# Residue replacements in a minibinder against YjcQ

The target is the YjcQ protein of Lactococcus lactis subsp. cremoris, or possibly one domain of it.

Target sequence: MAKDDFFYISYKILAYLYHAMKKGEKIDPGVFDPQNYRVSYPYLNDILEELKENGYIKGVSFIETKDGKLITGLSDIKITIKTRIAS

Starting binder sequence: QSLAEEVERILRELGLSDALAEFRRERRRSGDPAFIVYYYFFAQSARTLVERNGMSAEEAVAFLRQ

Structure prediction before any mutation:
């Protein structure tokens, strides 16, 4: 994963989550459409998994399939501060 | 060592005084520290655009905020 793609996409996602939280708005799952960032589904999923493992987001779930990870729970996704041990 | 210290270091290195002042103001007023994570990725992205893409710091901020 290119370092600048990771930081940029992470910034866009986190900025959205932060402002939606401040406004009390529901999270639009369309924000997580890989076409918005011109990346593949596995690439975006890797970014989201990294953010979760580092404790920067919570409320996202993954399920392992024969074709890789799929995101299963996005409606409760929110930004958080890193205070937990990343797995 | 903290994310907040890293945000300040990067913004200072880039000479982004207005963004640094804004970050400090939000840090004092916010009851939810989660915005520090958002600023961390903002600062890292700006530094990458300056170092890797040849932007000025002002250009990088403008790009990120559009």
């Amino acid at each position: 994963m290119a370092k600048d793609d990771f930081f940029y996409i992470s910034y866009k996602i986190l900025a959205y989550l932060y402002h939606a939280m401040k406004k009390g708005e529901k999270i639009d799952p369309g924000v997580f459409d890989p076409q918005n960032y011109r990346v593949s589904y596995p690439y975006l999923n890797d970014i989201l998994e990294e953010l979760k493992e580092n404790g920067y987001i919570k409320g996202v779930s993954f399920i392992e399939t024969k074709d890789g990870k799929l995101i299963t729970g996005l409606s409760d996704i929110k930004i958080t501060i890193k205070t937990r041990i990343a797995s | 060592q903290s994310l907040a210290e890293e945000v300040e270091r990067i913004l200072r290195e880039l000479g982004l005084s207005d963004a640094l002042a804004e970050f400090r103001r939000e840090r004092r007023r916010s009851g939810d520290p989660a915005f520090i994570v958002y600023y961390y990725f903002f600062a890292q992205s700006a530094r990458t655009l300056v170092e890797r893409n040849g932007m000025s710091a002002e250009e990088a901020v403008a790009f990120l905020r559009q």

Every structure and binding outcome described here is computed, and none comes from an experiment.

## A34L

The replacement A34L, in the binder's third helix, gives a predicted gain over the starting design. Alanine touches only the target's I79, whereas leucine also reaches Y18 and M21 on a target helix and T80 and I81 in a loop. The binder's V37 picks up I79, while its P33 loses I81. The larger side chain probably fills a mostly nonpolar space that alanine leaves open. This variant becomes the best design so far.

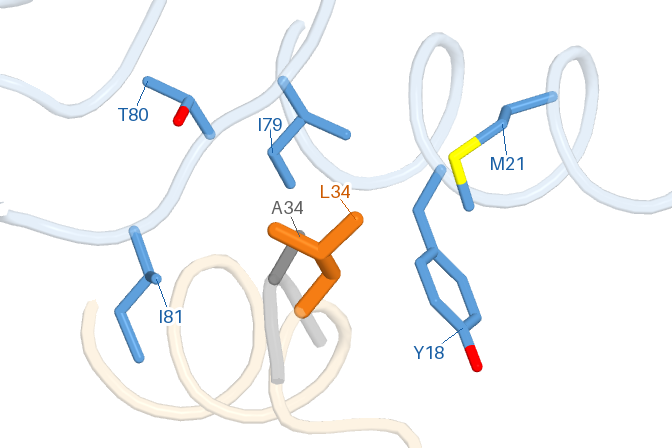
A34L beside the target's Y18, M21, I79, T80 and I81, with the old side chain gray, the new one orange and target residues blue. Each close-up shows one of several predicted models, with close polar atoms joined by dashes; a bond that most other predictions lack is treated as absent in the text.

## Q44R

Q44R, further along the third helix, is predicted to be strongly deleterious. Glutamine and arginine both lie against the target's F7, so the contacts do not account for the difference. Q44 is retained.

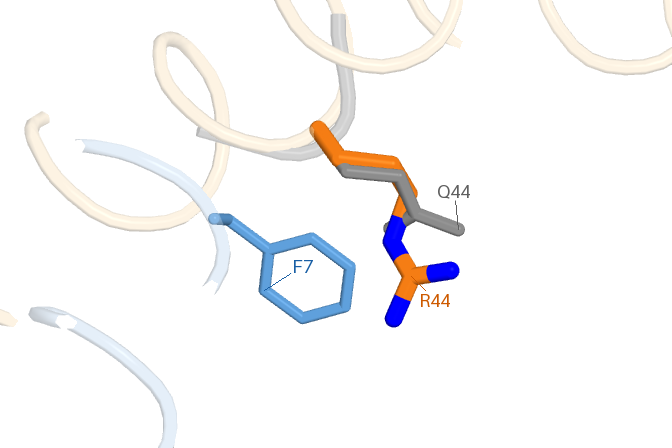
Q44R and the target's F7.

## F35H

With F35H in the third helix, the design is expected to be a weaker binder. Histidine still rests on the target's Y18, but its smaller, more polar ring may be a poorer partner than phenylalanine. Elsewhere, the binder's P33 regains the target's I81, Y38 loses L14, and S45 loses a hydrogen bond to the backbone of Y8. F35 stays.

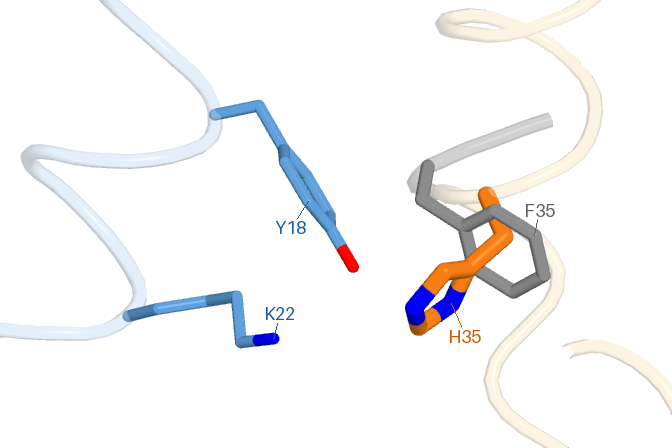
F35H with the target's Y18 and K22.

## L64P

L64P, in the fourth helix, brings a large predicted loss. Proline keeps leucine's contacts with the target's Y8 and Y11, but the backbone hydrogen bond to K12 disappears. The binder's S45 also loses its hydrogen bonds to the backbone of the target's F7 and Y8, and V37 parts from I79. Proline lacks an amide hydrogen and constrains the backbone, so it may distort this helix end and shift the interface. The replacement is discarded.

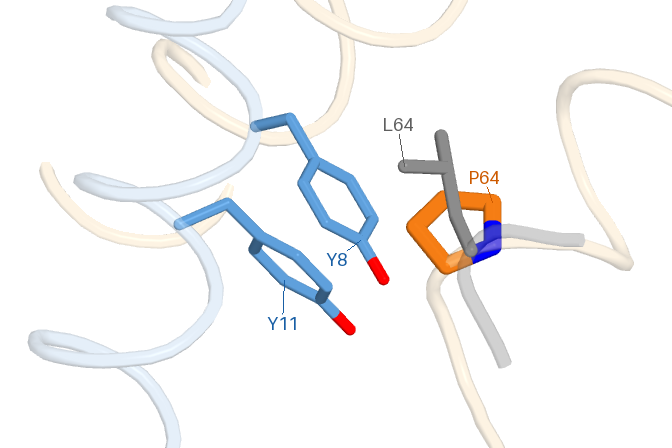
L64P next to the target's Y8 and Y11.

## E26D and F63I

The variant combining E26D and F63I is expected to be a much weaker binder. Beforehand, E26 in the second helix only grazes the target's Y18, while F63 in the fourth lies against Y8. Afterwards, the binder cannot be placed reliably on the target. Loss of the aromatic pairing with Y8 is a plausible cause, but neither replacement is tried alone. Both are dropped.

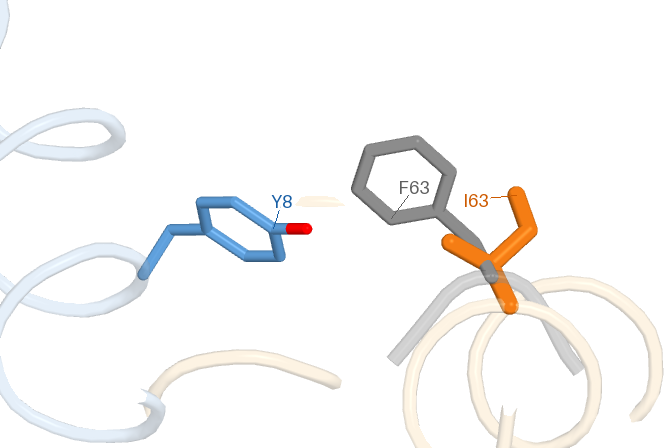
F63I and the target's Y8.

## F35S

F35S is predicted to be strongly deleterious. Serine hardly reaches the target's Y18, against which phenylalanine sits. The binder's Y38 also loses the target's L14, F41 loses F6, and S45 loses its hydrogen bond to the Y8 backbone. Together with the milder predicted loss for histidine, this suggests that position 35 benefits from a large nonpolar ring. Phenylalanine is kept.

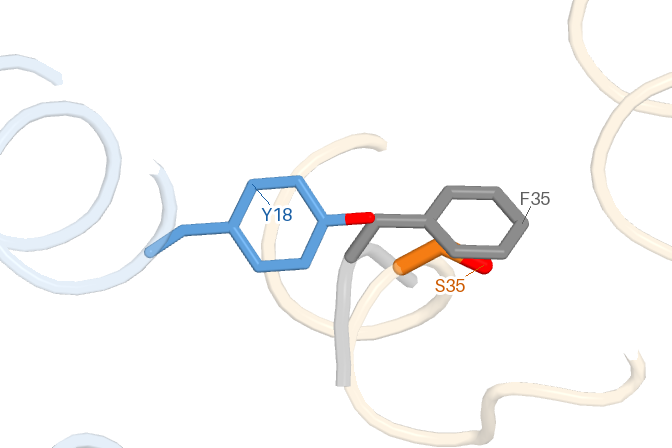
F35S beside the target's Y18.

## F41Y

A large predicted loss follows F41Y, in the middle of the third helix. Phenylalanine sits among the target's F6, F7, S10, Y11, L14, L51 and Y56. Tyrosine keeps most of these neighbors and forms a hydrogen bond to N54, but loses F6, while the binder's V37 loses I79. The added hydroxyl may displace the ring in this largely hydrophobic pocket, or shed water at a cost that the new bond does not repay. F41 remains.

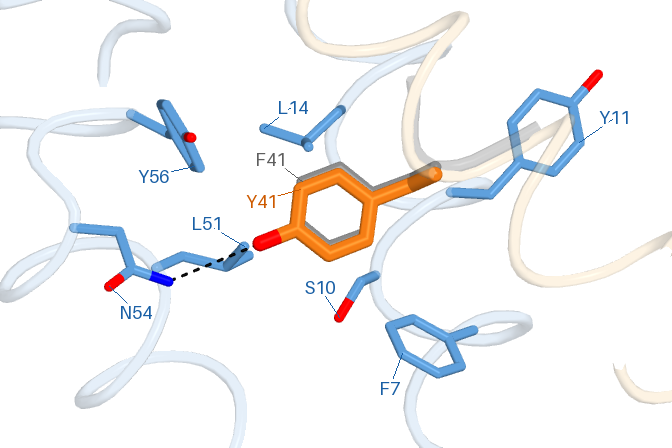
F41Y among the target's F7, S10, Y11, L14, L51, N54 and Y56.

## Y38T and S45G

Together, Y38T and S45G in the third helix are predicted to be beneficial. Tyrosine spans the target's Y11, L14, A15 and Y18, whereas threonine meets only Y18. Glycine gives up serine's hydrogen bonds to the backbone of the target's F7 and Y8 and only brushes those residues. The binder's V37 loses I79, but D32, in a binder loop, now lies against the target's Y18 and hydrogen-bonds to it.

Smaller side chains may let the helix settle differently and bring D32 within reach, although neither replacement can be credited separately. Both are carried forward in the best design so far.

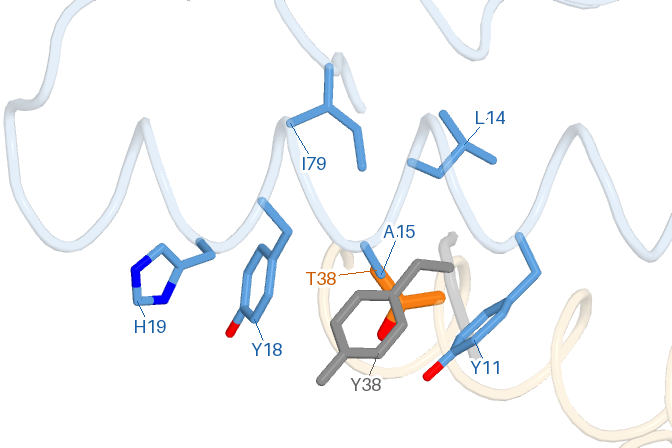
Y38T with the target's Y11, L14, A15, Y18, H19 and I79.

## D32Y

D32Y, in the loop before the third helix, is expected to make a weaker binder. Aspartate touches and hydrogen-bonds to the target's Y18, while tyrosine makes only glancing contact. The binder's T38 gains the target's L14 and A15, apparently without making up the difference. A short carboxylate, which can accept a hydrogen bond from a tyrosine hydroxyl, seems better suited here than a bulky ring. D32 is kept.

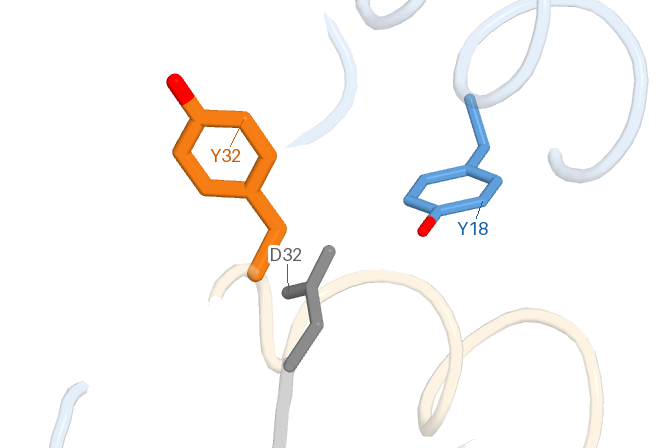
D32Y and the target's Y18.

## V37L

The replacement V37L in the third helix yields a predicted gain. Valine contacts only the target's Y56 in the best design so far, and leucine extends to I79 and I81 as well. The binder's T38 gains the target's L14, while its L3 loses I85. Leucine's extra reach probably covers more of the hydrophobic loop surface next to the binder's L34, and its greater helix propensity may also help. This variant is now the best design so far.

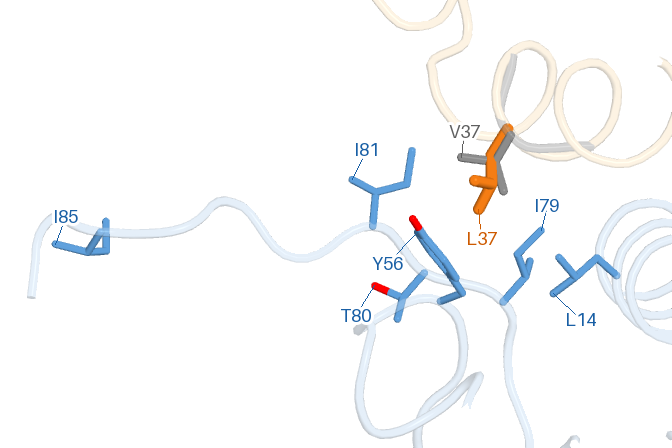
V37L with the target's L14, Y56, I79, T80, I81 and I85.

## Q44R

Applied to the design that now carries L37, T38 and G45, Q44R is predicted to be neutral. Once again, both side chains rest on the target's F7. The contrast with the earlier large predicted loss suggests that the effect depends on the surrounding binder residues, though the contacts do not show how. Glutamine stays.

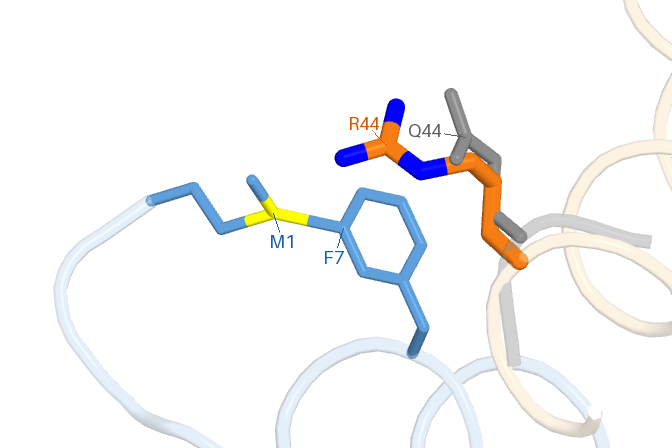
Q44R near the target's M1 and F7.

## T48D

T48D, late in the third helix, leaves predicted binding about the same. Threonine lies against the target's D4, whereas aspartate only skims D4 and F7. Neither the looser contact nor the nearby like charge has an evident cost, perhaps because this position is peripheral. The replacement is not adopted.

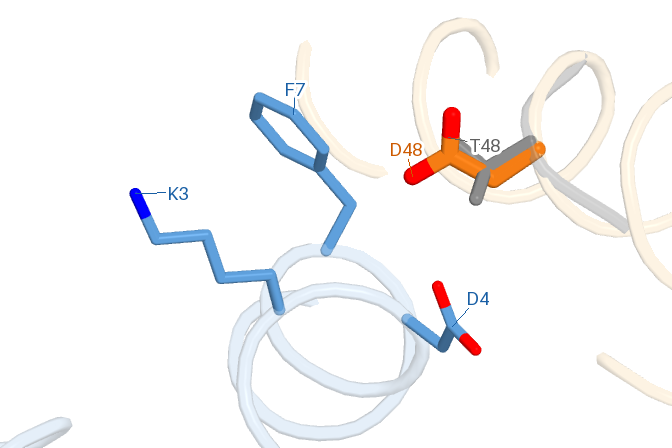
T48D with the target's K3, D4 and F7.

## F41T and L64T

Combining F41T and L64T produces a large predicted loss, and no dependable bound arrangement emerges. The binder's F41 had filled the pocket running from the target's F6 and F7 to L51 and Y56. Its L64 had lain against Y8 and Y11, with a backbone hydrogen bond to K12. Threonine is smaller and more polar than either and probably cannot supply the same hydrophobic surface, but the two effects cannot be separated. Neither replacement is kept.

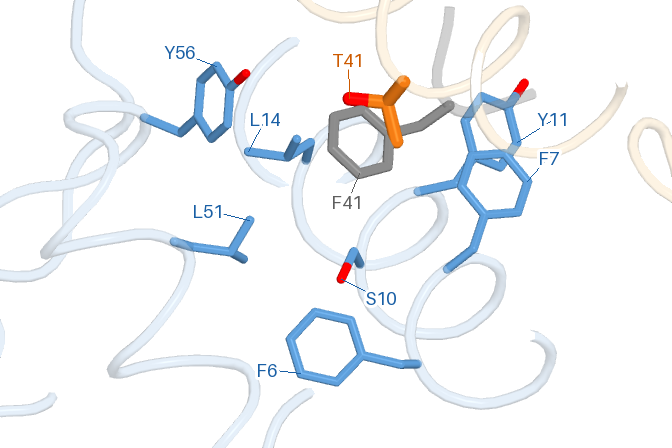
F41T among the target's F6, F7, S10, Y11, L14, L51 and Y56.

## D32P

The D32P variant is expected to be a much weaker binder. Aspartate's contact and hydrogen bond with the target's Y18 are gone, and proline finds no consistent partner. Both replacements tried here remove that bond, which supports its importance. Proline may do further harm by restricting the loop. Aspartate is retained.

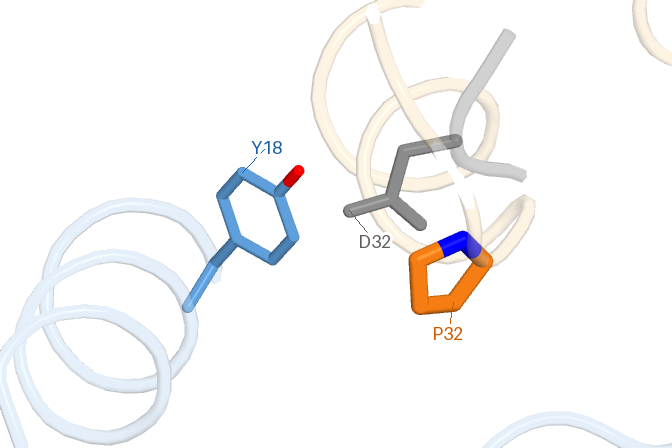
D32P beside the target's Y18.

## R52K

For R52K, near the end of the third helix, the prediction is essentially unchanged. Lysine, like arginine, lies against the target's D4 and forms a salt bridge with it, so either long, positive side chain appears to serve. R52 remains.

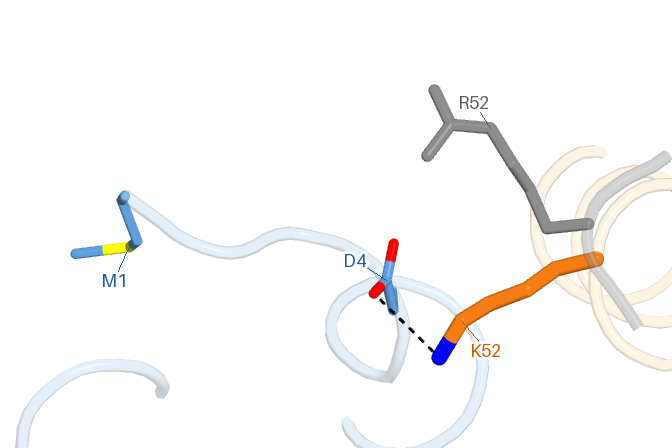
R52K with the target's M1 and D4.

## Y40L

Y40L in the third helix is predicted to be deleterious. Tyrosine makes only marginal contact with the target's F7, and leucine makes no persistent contact with the target. So small a difference explains little, and the ring may instead support the binder's own fold. Y40 stays.

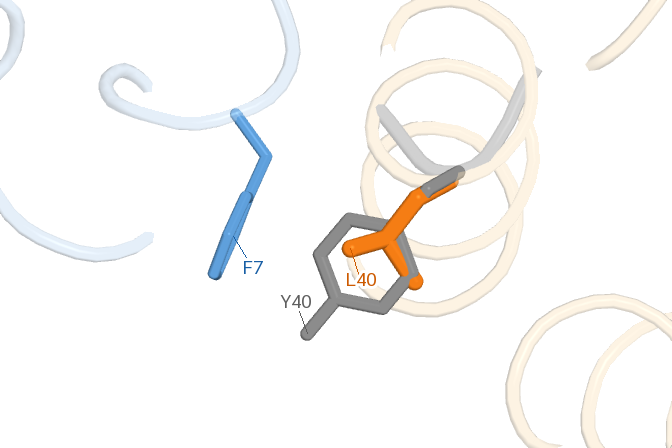
Y40L and the target's F7.

## F41Q and R52N

The pair F41Q and R52N gives a large predicted loss, with the binder's position on the target left uncertain. Glutamine substitutes a polar amide for the ring that filled the target's hydrophobic pocket, and asparagine lacks the charge behind the salt bridge to the target's D4. The other variants at position 41 make the lost ring a likely contributor, but its share is unknown. Both replacements are discarded.

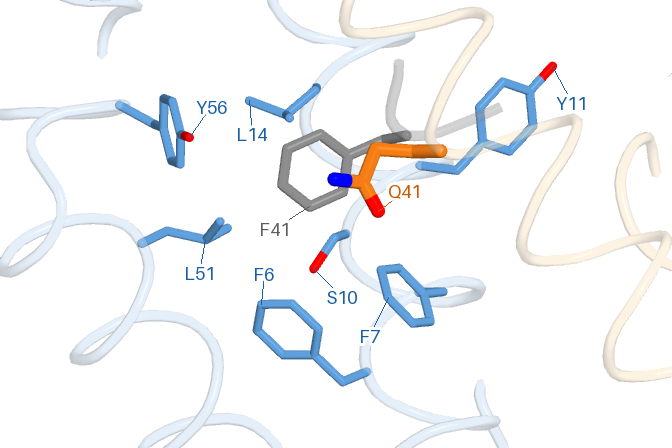
F41Q among the target's F6, F7, S10, Y11, L14, L51 and Y56.

## L37K and R65H

L37K and R65H together are predicted to be strongly deleterious. Lysine keeps the target's Y56 but trades leucine's contacts with I79 and I81 for hydrogen bonds to the backbone of G55 and T80. The binder's T38 shifts from the target's L14 and Y18 to Y11 and A15. In the fourth helix, arginine 65 grazes the target's K12 and histidine grazes Y11. Placing a charge on the hydrophobic loop surface seems the likelier cause, although it is not tested alone. Neither replacement is carried forward.

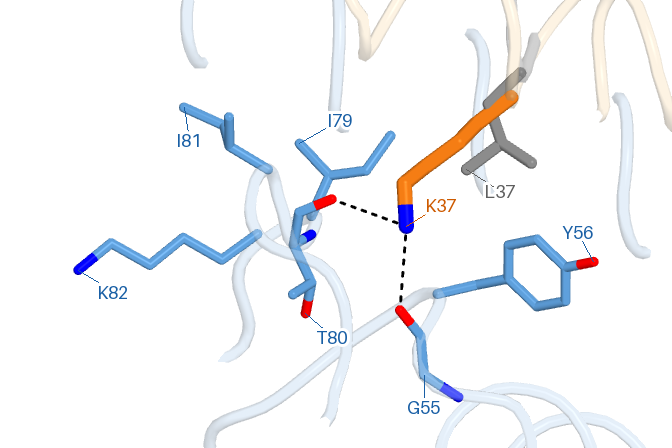
L37K with the target's G55, Y56, I79, T80, I81 and K82.

## The final design

The best design overall carries A34L, V37L, Y38T and S45G. It is expected to be a much stronger binder than the starting design, and its interface is modelled with confidence.

Final binder sequence: QSLAEEVERILRELGLSDALAEFRRERRRSGDPLFILTYYFFAQGARTLVERNGMSAEEAVAFLRQ

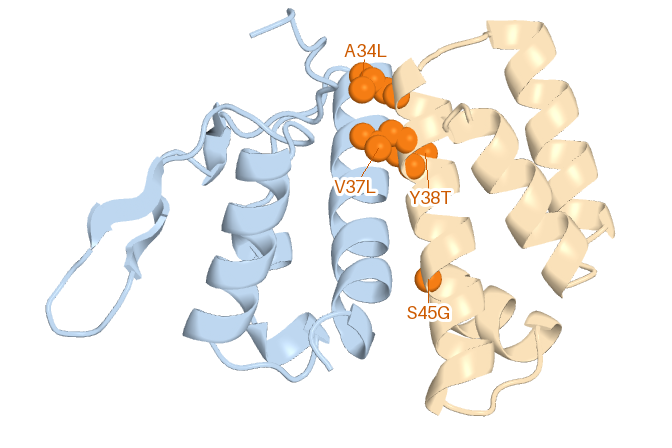
The whole final complex, with the target pale blue, the binder pale orange and the side chains that differ from the start as orange spheres.

## What the predictions favor against YjcQ

The predictions favor a mainly hydrophobic interface carried by the binder's third helix. Phenylalanine at position 41 fills the pocket formed by the target's F6, F7, S10, Y11, L14, L51 and Y56. Leucines at 34 and 37 cover the target's I79 and I81, with the first also reaching Y18 and M21 and the second Y56. The target's Y18 is best served by phenylalanine at binder position 35 and a hydrogen-bonding aspartate at 32. Threonine at 38 and glycine at 45 are favored as a pair, and tyrosine is preferred to leucine at 40.

In the fourth helix, F63 and L64 cover the target's Y8, and L64 adds contact with Y11 and a backbone hydrogen bond to K12. Toward the edge of the site, arginine or lysine at 52 pairs with the target's D4, and position 48 tolerates aspartate, while arginine at 44 offers no predicted gain and can be costly.

The predictions argue against proline at 32 or 64, a smaller or more polar residue at 35, and polar groups at 41 or, less certainly, at 37. At those last two positions, the variants that add hydrogen bonds while giving up hydrophobic contact are expected to bind much more weakly.